Engineer: The target is a YD repeat-containing protein from Pseudomonas sp. NFR16, and the site is a surface of beta strands with their adjoining loops. The binder is a 72-residue minibinder.

Target sequence: MQQDWLRDPEDPTTVTALRLTTHTHYDDWGQTSLSVTPDGVESHTEHNPINLSVKSWQQNGALKGPHTVTHHNAAGSAIMEQLYDAEGGLIRARKWQRDGLDRVTRTTLQVPGQVDRVTSVQLDAYGRIVEQRLADDTVVNWTFAAHSDDNHPETIAVTASLVTLAS

Starting binder: SLLRDYEGALEYNLDPETTRQAARAAERGDYEAAIEYLRELLEEARGDPNKRFDIDLIEDIIDELEAELEAQ

Folding the sequences together gives this model.
Amino acid sequence: MQQDWLRDPEDPTTVTALRLTTHTHYDDWGQTSLSVTPDGVESHTEHNPINLSVKSWQQNGALKGPHTVTHHNAAGSAIMEQLYDAEGGLIRARKWQRDGLDRVTRTTLQVPGQVDRVTSVQLDAYGRIVEQRLADDTVVNWTFAAHSDDNHPETIAVTASLVTLAS
Amino acid sequence: SLLRDYEGALEYNLDPETTRQAARAAERGDYEAAIEYLRELLEEARGDPNKRFDIDLIEDIIDELEAELEAQ
Repeated sequence: MQQDWLRDPEDPTTVTALRLTTHTHYDDWGQTSLSVTPDGVESHTEHNPINLSVKSWQQNGALKGPHTVTHHNAAGSAIMEQLYDAEGGLIRARKWQRDGLDRVTRTTLQVPGQVDRVTSVQLDAYGRIVEQRLADDTVVNWTFAAHSDDNHPETIAVTASLVTLAS
Repeated sequence: SLLRDYEGALEYNLDPETTRQAARAAERGDYEAAIEYLRELLEEARGDPNKRFDIDLIEDIIDELEAELEAQ
């Protein structure tokens, strides 16, 4: 807020009041590129409108934390997110596959050295989820009334897929 | 198309010139050339354990382009 209106060059409390504010900087496109909290933590955001990526990280003085790179489709929705440690090693990646209406139909979590964890959905003509497959191969099915277009299912069934247990 | 959607991610993680060559070939309908460039990116990704996810993505893109090639 407007605490700097109390600025007195002989009064150190005016400087202290200014340090209680968040400072924000913007890139050439008018998007936030740096935000500094009152406790001095820097939140950096690096936008690349050519390859539709956003890199973000936090920094305290000279110490940089892990960073995230998020990639987007032309509609502006996230389609991949990668988390890197301070040394540039990939910690994990997440991928979202989408249909022609930009709705997520498959999410994949990838961790180096581990099997991918995949969640997927099938949608009906009204955009309702009729099947969801979880990463442990649990399948959840929703059955809707014939000719119904509301979100009130008649049944919800949960099963495990035996085929995936053989992997 | 998957290649158009993910061109930025591939350029970020792998050789950007080869990625652009694949994209340009696909834009002109030369899906055989696009697949060849994508296989070069696969070779690059296989040399780096941090690029396993890029391998899966490139394989999905190649599958899509092969389907388009058969539909011609």

Analyst: All structures and binding outcomes here are computed predictions, not measurements. The starting binder, our first working design, has no reliably modelled position on the target.

Engineer: If the A9->M/F53->L/L57->I variant were built, would it beat the starting binder?

Analyst: Most likely, yes, by a wide predicted margin, and it becomes the working design. The binder now settles into place. M9, in its first helix, lies against target H71 and M80. In its fourth helix, L53 nestles among target M80, A93, R94, K95 and Q110, with a backbone hydrogen bond to Q110, while I57 rests on K95. Nonaromatic hydrophobic side chains seem to suit this surface, though no single mutation can take the credit.

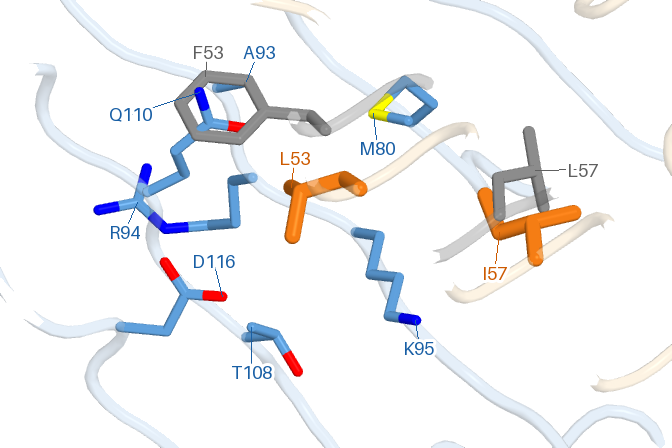
F53->L/L57->I near target M80, A93, K95 and Q110, with old side chains gray, new ones orange and target residues blue. Only one of the repeated predictions is pictured each time, with dashes for its possible hydrogen bonds; the text goes by what most predictions agree on, which may be fewer bonds.

Engineer: Does R52->Q/D54->E improve binding?

Analyst: No, predicted binding is far worse, with no dependable placement. Binder R52 normally leans on target Q110, hydrogen-bonds to the Q114 backbone and forms a salt bridge with D116. Binder D54 only grazes target M80 and Q82. Neutral glutamine cannot keep the salt bridge, which is a likely cost, although the longer glutamate may also fit poorly.

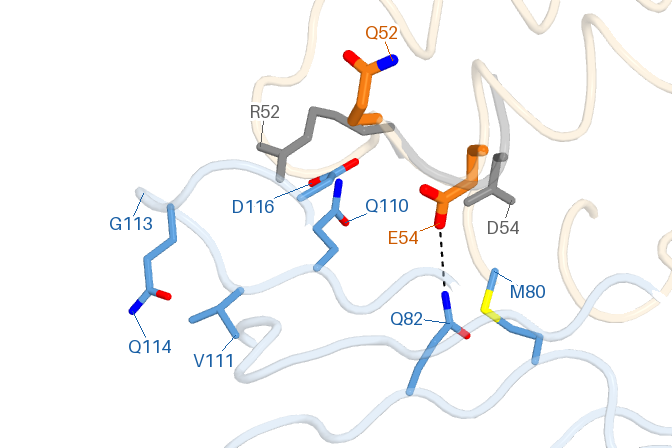
R52->Q/D54->E near target M80, Q82, Q110, Q114 and D116.

Engineer: Is Y12->D/L53->W a poorer binder than the working design?

Analyst: Yes, it is predicted to be far poorer, and its position becomes uncertain. Binder Y12 covers target V69 and H71, which a short, charged aspartate would struggle to do. Tryptophan may also be too bulky for the space that L53 fills beside target M80 and A93.

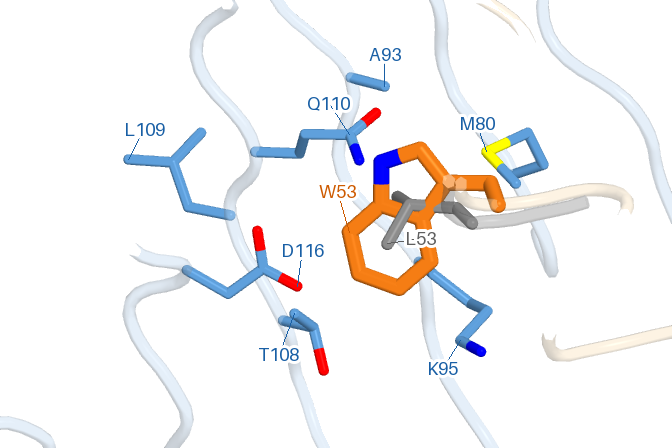
L53->W near target M80, A93, K95 and Q110.

Engineer: How does M9->R/R52->K affect the thermodynamic favourability of binding?

Analyst: It goes down sharply in the prediction, and no clear binding arrangement remains. Arginine puts a charge where binder M9 meets target H71 and M80. Lysine keeps the charge at 52 but lacks arginine's broad hydrogen-bonding group, so it may be unable to engage target D116 and the Q114 backbone together.

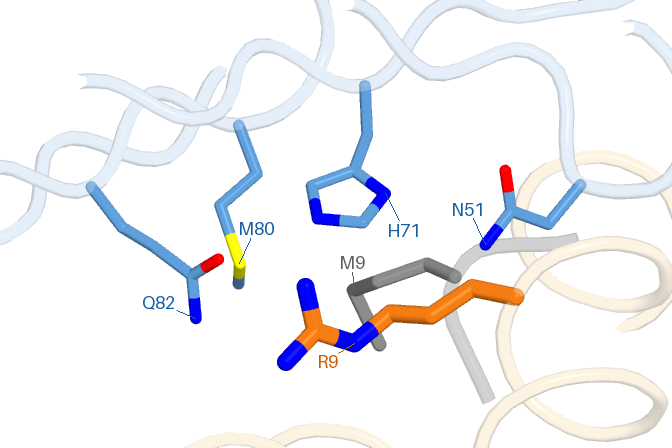
M9->R near target H71, M80 and Q82.

Engineer: Would M9->A/D54->L, if made, beat the working design?

Analyst: Most likely, yes. Predicted binding improves, and both mutations carry forward. A9 keeps target H71 but gives up M80, which L54 now presses against where aspartate hardly reached. Binder P49 gains a backbone hydrogen bond to target Q110, L53 switches its own from Q110 to K95, and R52 lies against D116. Binder D56 also no longer sits near the like-charged target D116. Leucine's hydrophobic contact and these adjustments plausibly outweigh the loss at 9.

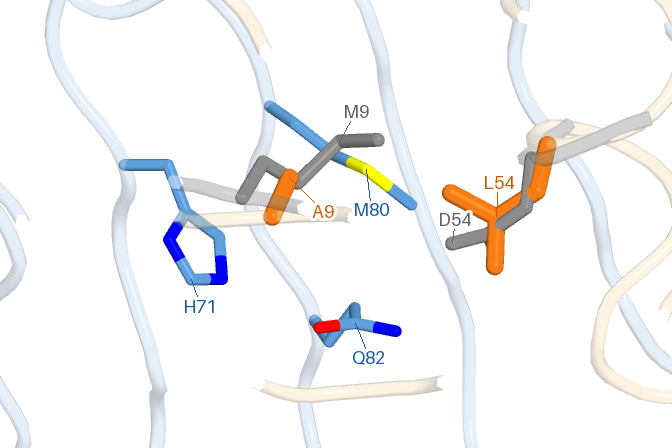
M9->A/D54->L near target H71, M80 and Q82.

Engineer: Does R52->L/D60->E improve binding?

Analyst: No, it makes modelled binding much worse. L52 merely brushes target Q110, losing arginine's salt bridge to D116 and hydrogen bonds to the V111 and Q114 backbones. E60 drops the hydrogen bond that D60 makes to target Q97, and the backbone bonds from binder P49 and L53 disappear too. The target's loop seems to need a polar partner that leucine cannot supply.

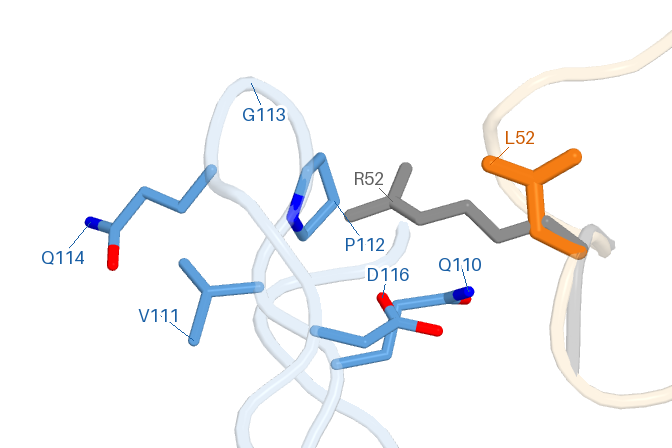
R52->L near target Q110, V111, Q114 and D116.

Engineer: Is K51->L/L53->Y a poorer binder?

Analyst: Yes, far poorer by prediction, with no settled position. Binder K51, in a loop, only skims target Q110, so it has little contact to lose. L53 is surrounded by target A93, R94, K95, T108 and Q110, making tyrosine's rigid ring and polar tip the likelier problem.

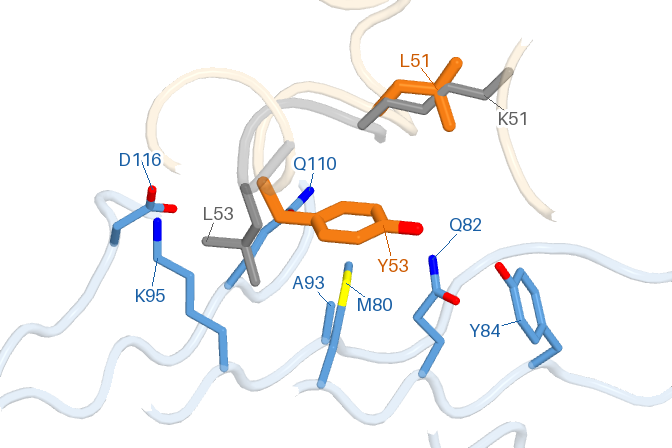
K51->L/L53->Y laid onto the earlier design's pose, near target M80, A93, K95 and Q110.

Engineer: What does Y6->F/A9->G/E11->L do to the favourability of binding?

Analyst: Computed favourability falls steeply, and the binder cannot be placed reliably. In the working design, Y6 rests on target I79, A9 meets H71, and E11 scarcely reaches N51. Glycine removes the side chain at 9 and may loosen the first helix, but losing the tyrosine hydroxyl or the glutamate charge could also matter.

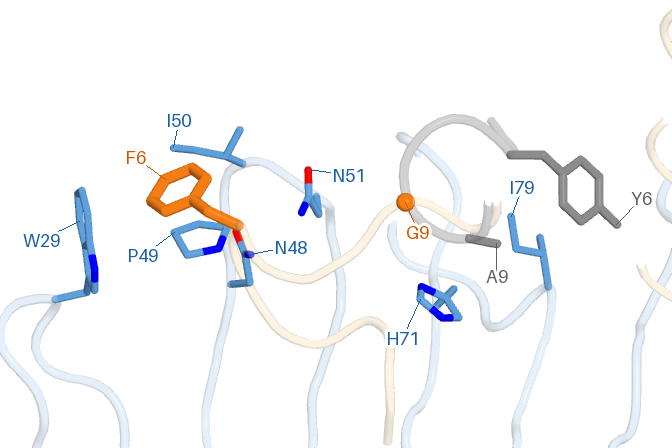
Y6->F/A9->G laid onto the earlier design's pose, near target N51, H71 and I79.

Engineer: Assuming A9->L/N13->L/R52->Y were built, would it beat the working design?

Analyst: Probably not; it is predicted to fall far short, without a convincing fit. Leucine cannot make binder N13's hydrogen bond to target Q82, and tyrosine cannot replace R52's salt bridge with target D116. Those losses could hide whatever L9 does beside target H71.

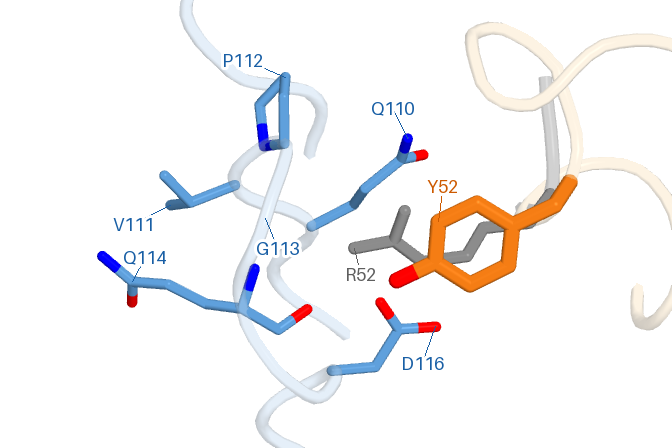
R52->Y laid onto the earlier design's pose, near target Q110, V111, Q114 and D116.

Engineer: Does P49->K/L53->E improve binding?

Analyst: No, expected binding is far worse, and the placement is lost. Glutamate brings a charge into the patch that L53 covers around target A93 and T108, and nearby target K95 apparently does not compensate. Replacing P49 may also relax the binder loop whose backbone bonds to target Q110.

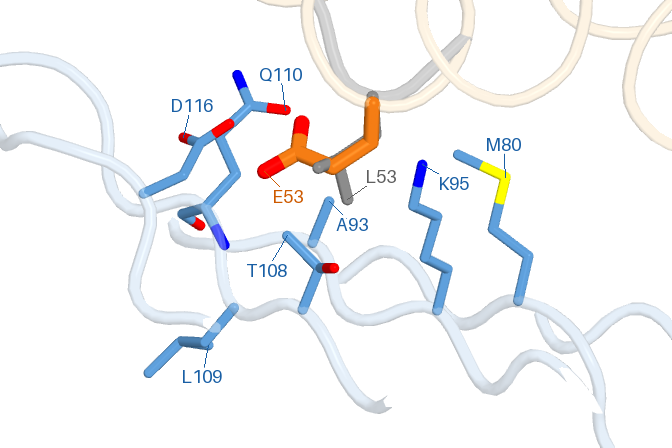
L53->E laid onto the earlier design's pose, near target A93, K95, T108 and Q110.

Engineer: Is A9->M/E11->D a poorer binder than the working design?

Analyst: No, it is predicted to be a better one, and it becomes the working design. M9 reaches target I79 and M80 as well as H71, while binder N13 gains a hydrogen bond to H71. D11 makes no lasting contact, giving up only a faint touch on target N51, and binder L53 leaves target R94. Methionine's wider hydrophobic coverage is the likely benefit, which suggests that the earlier M9->A/D54->L gain came despite the alanine.

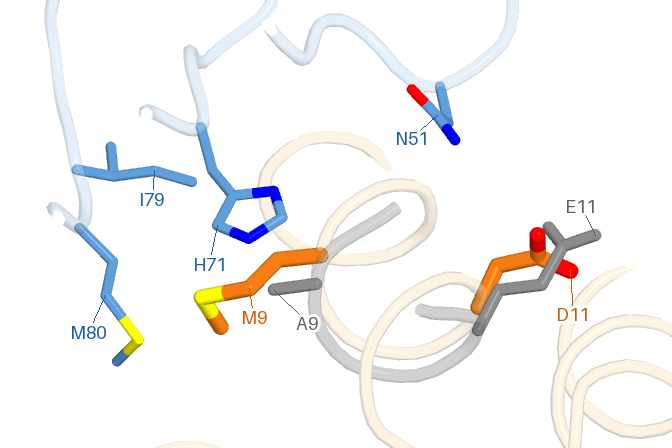
A9->M/E11->D near target N51, H71, I79 and M80.

Engineer: How is the favourability of binding affected by M9->A/N13->S/L53->M?

Analyst: It is essentially unaffected in the prediction, so the working design stays. A9 loses target I79 and M80, and S13 loses the hydrogen bonds to H71 and Q82. M53 fills leucine's place, adds target R94 and moves its backbone bond from K95 to Q110. Elsewhere, binder D56 loses a salt bridge with target K95, while binder Y6 and D11 gain hydrogen bonds to the target's I79 backbone and N51, respectively. Gains and losses appear to cancel.

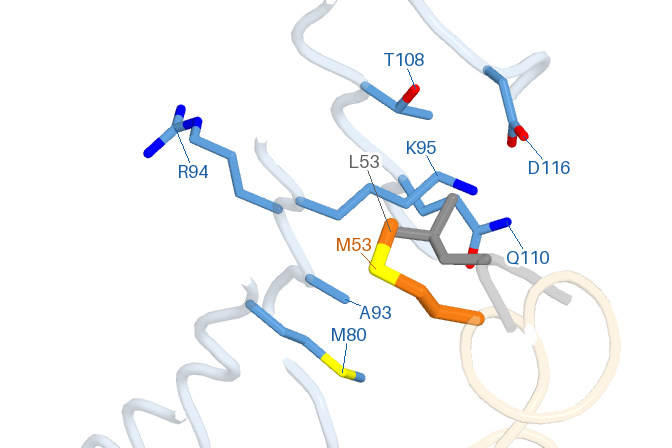
L53->M near target M80, A93, R94, K95 and Q110.

Engineer: Would a D5->E/Y12->R variant beat the working design?

Analyst: Probably not; its predicted binding falls far short. E5 touches target N73 as D5 does, and R12 keeps tyrosine's contacts with target V69 and H71 while adding N51 and a hydrogen bond to S53. The contacts do not explain this result. Perhaps an aromatic ring covers that patch better than a flexible, charged chain.

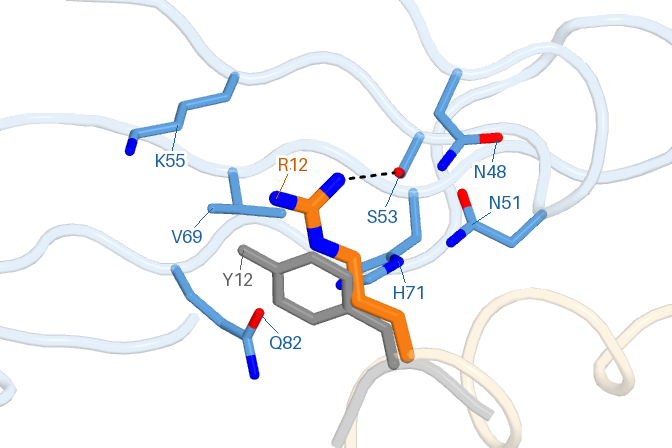
Y12->R near target N51, S53, V69 and H71.

Engineer: Does M9->A/I57->L improve binding?

Analyst: No, it makes predicted binding worse. L57 rests on target K95 just as isoleucine does, but A9 again gives up target I79 and M80. Binder P49 and L53 lose their backbone hydrogen bonds, and D5 leaves target N73. New hydrogen bonds from binder Y6 and D11 seem insufficient to make up the difference.

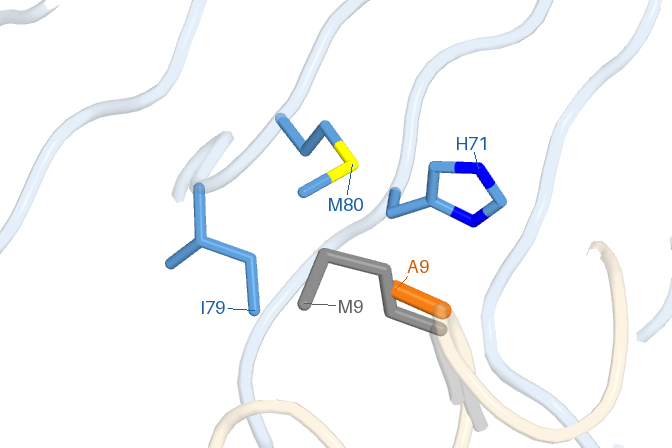
M9->A near target H71, I79 and M80.

Engineer: Is L53->M/I57->L a poorer binder?

Analyst: No, it is modelled as about equivalent, and the working design is kept. M53 retains leucine's contacts except target T108, including the backbone bond to K95. L57 stays on target K95 and adds Q97. Both positions appear to accept a similar hydrophobic side chain, which points toward M9->A as the main cost in the previous trial.

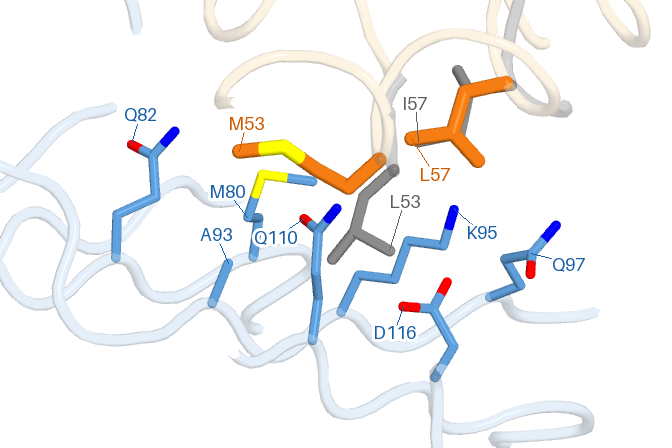
L53->M/I57->L near target M80, A93, K95, Q97 and Q110.

Engineer: How does L53->A/L54->T/D56->T affect the favourability of binding?

Analyst: Predicted favourability drops a long way, leaving no trustworthy placement. Alanine is probably too small to fill L53's space, threonine offers target M80 less hydrophobic surface than L54, and T56 cannot form D56's salt bridge with target K95. This trial cannot separate those costs.

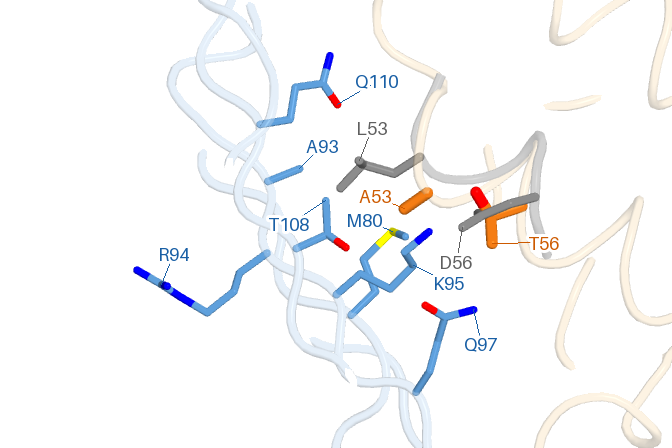
L53->A/D56->T laid onto the earlier design's pose, near target M80, A93, K95 and Q110.

Engineer: Which design comes out best overall?

Analyst: The one carrying A9->M/E11->D/F53->L/D54->L/L57->I relative to the start. It is predicted to bind far better than the starting binder, with a confidently modelled interface.

Final binder: SLLRDYEGMLDYNLDPETTRQAARAAERGDYEAAIEYLRELLEEARGDPNKRLLIDIIEDIIDELEAELEAQ

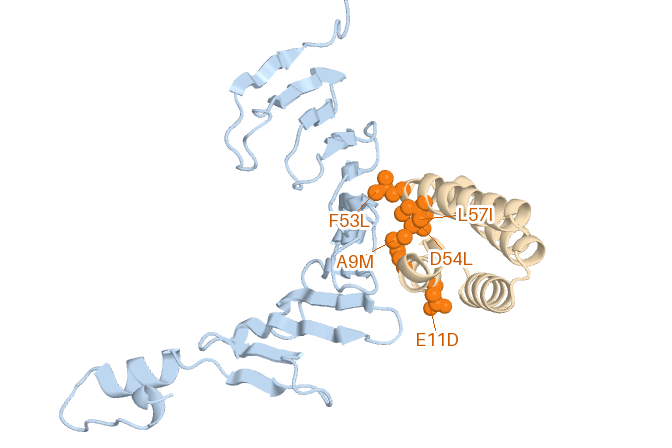
The whole final complex, with the target pale blue, the binder pale orange and side chains that differ from the start as orange spheres.

Engineer: So what does this target want from a binder?

Analyst: Every trial combines mutations, so preferences at single positions are inferences. In the binder's first helix, the predictions favour methionine at 9 across target H71, I79 and M80, though alanine is workable. Around it, they favour tyrosine at 6 on target I79, tyrosine at 12 on V69 and H71, and asparagine at 13 bonding to H71 and Q82.

In the fourth helix, they favour arginine at 52 for target D116 and the neighbouring loop backbone, and leucine or methionine at 53 among target M80, A93, K95 and Q110. Leucine suits 54 against target M80, while aspartate at 56 and isoleucine or leucine at 57 engage K95. Proline at 49 may steady the preceding loop.

They disfavour replacing R52, even with lysine, and putting aromatic, acidic or very small side chains at 53. Variants with a charge at 12, or with arginine, glycine or leucine at 9, also fare badly, although accompanying mutations may be responsible. Overall, the predictions favour medium-sized hydrophobic side chains on the target's strands, flanked by tyrosines and well-matched polar and charged contacts.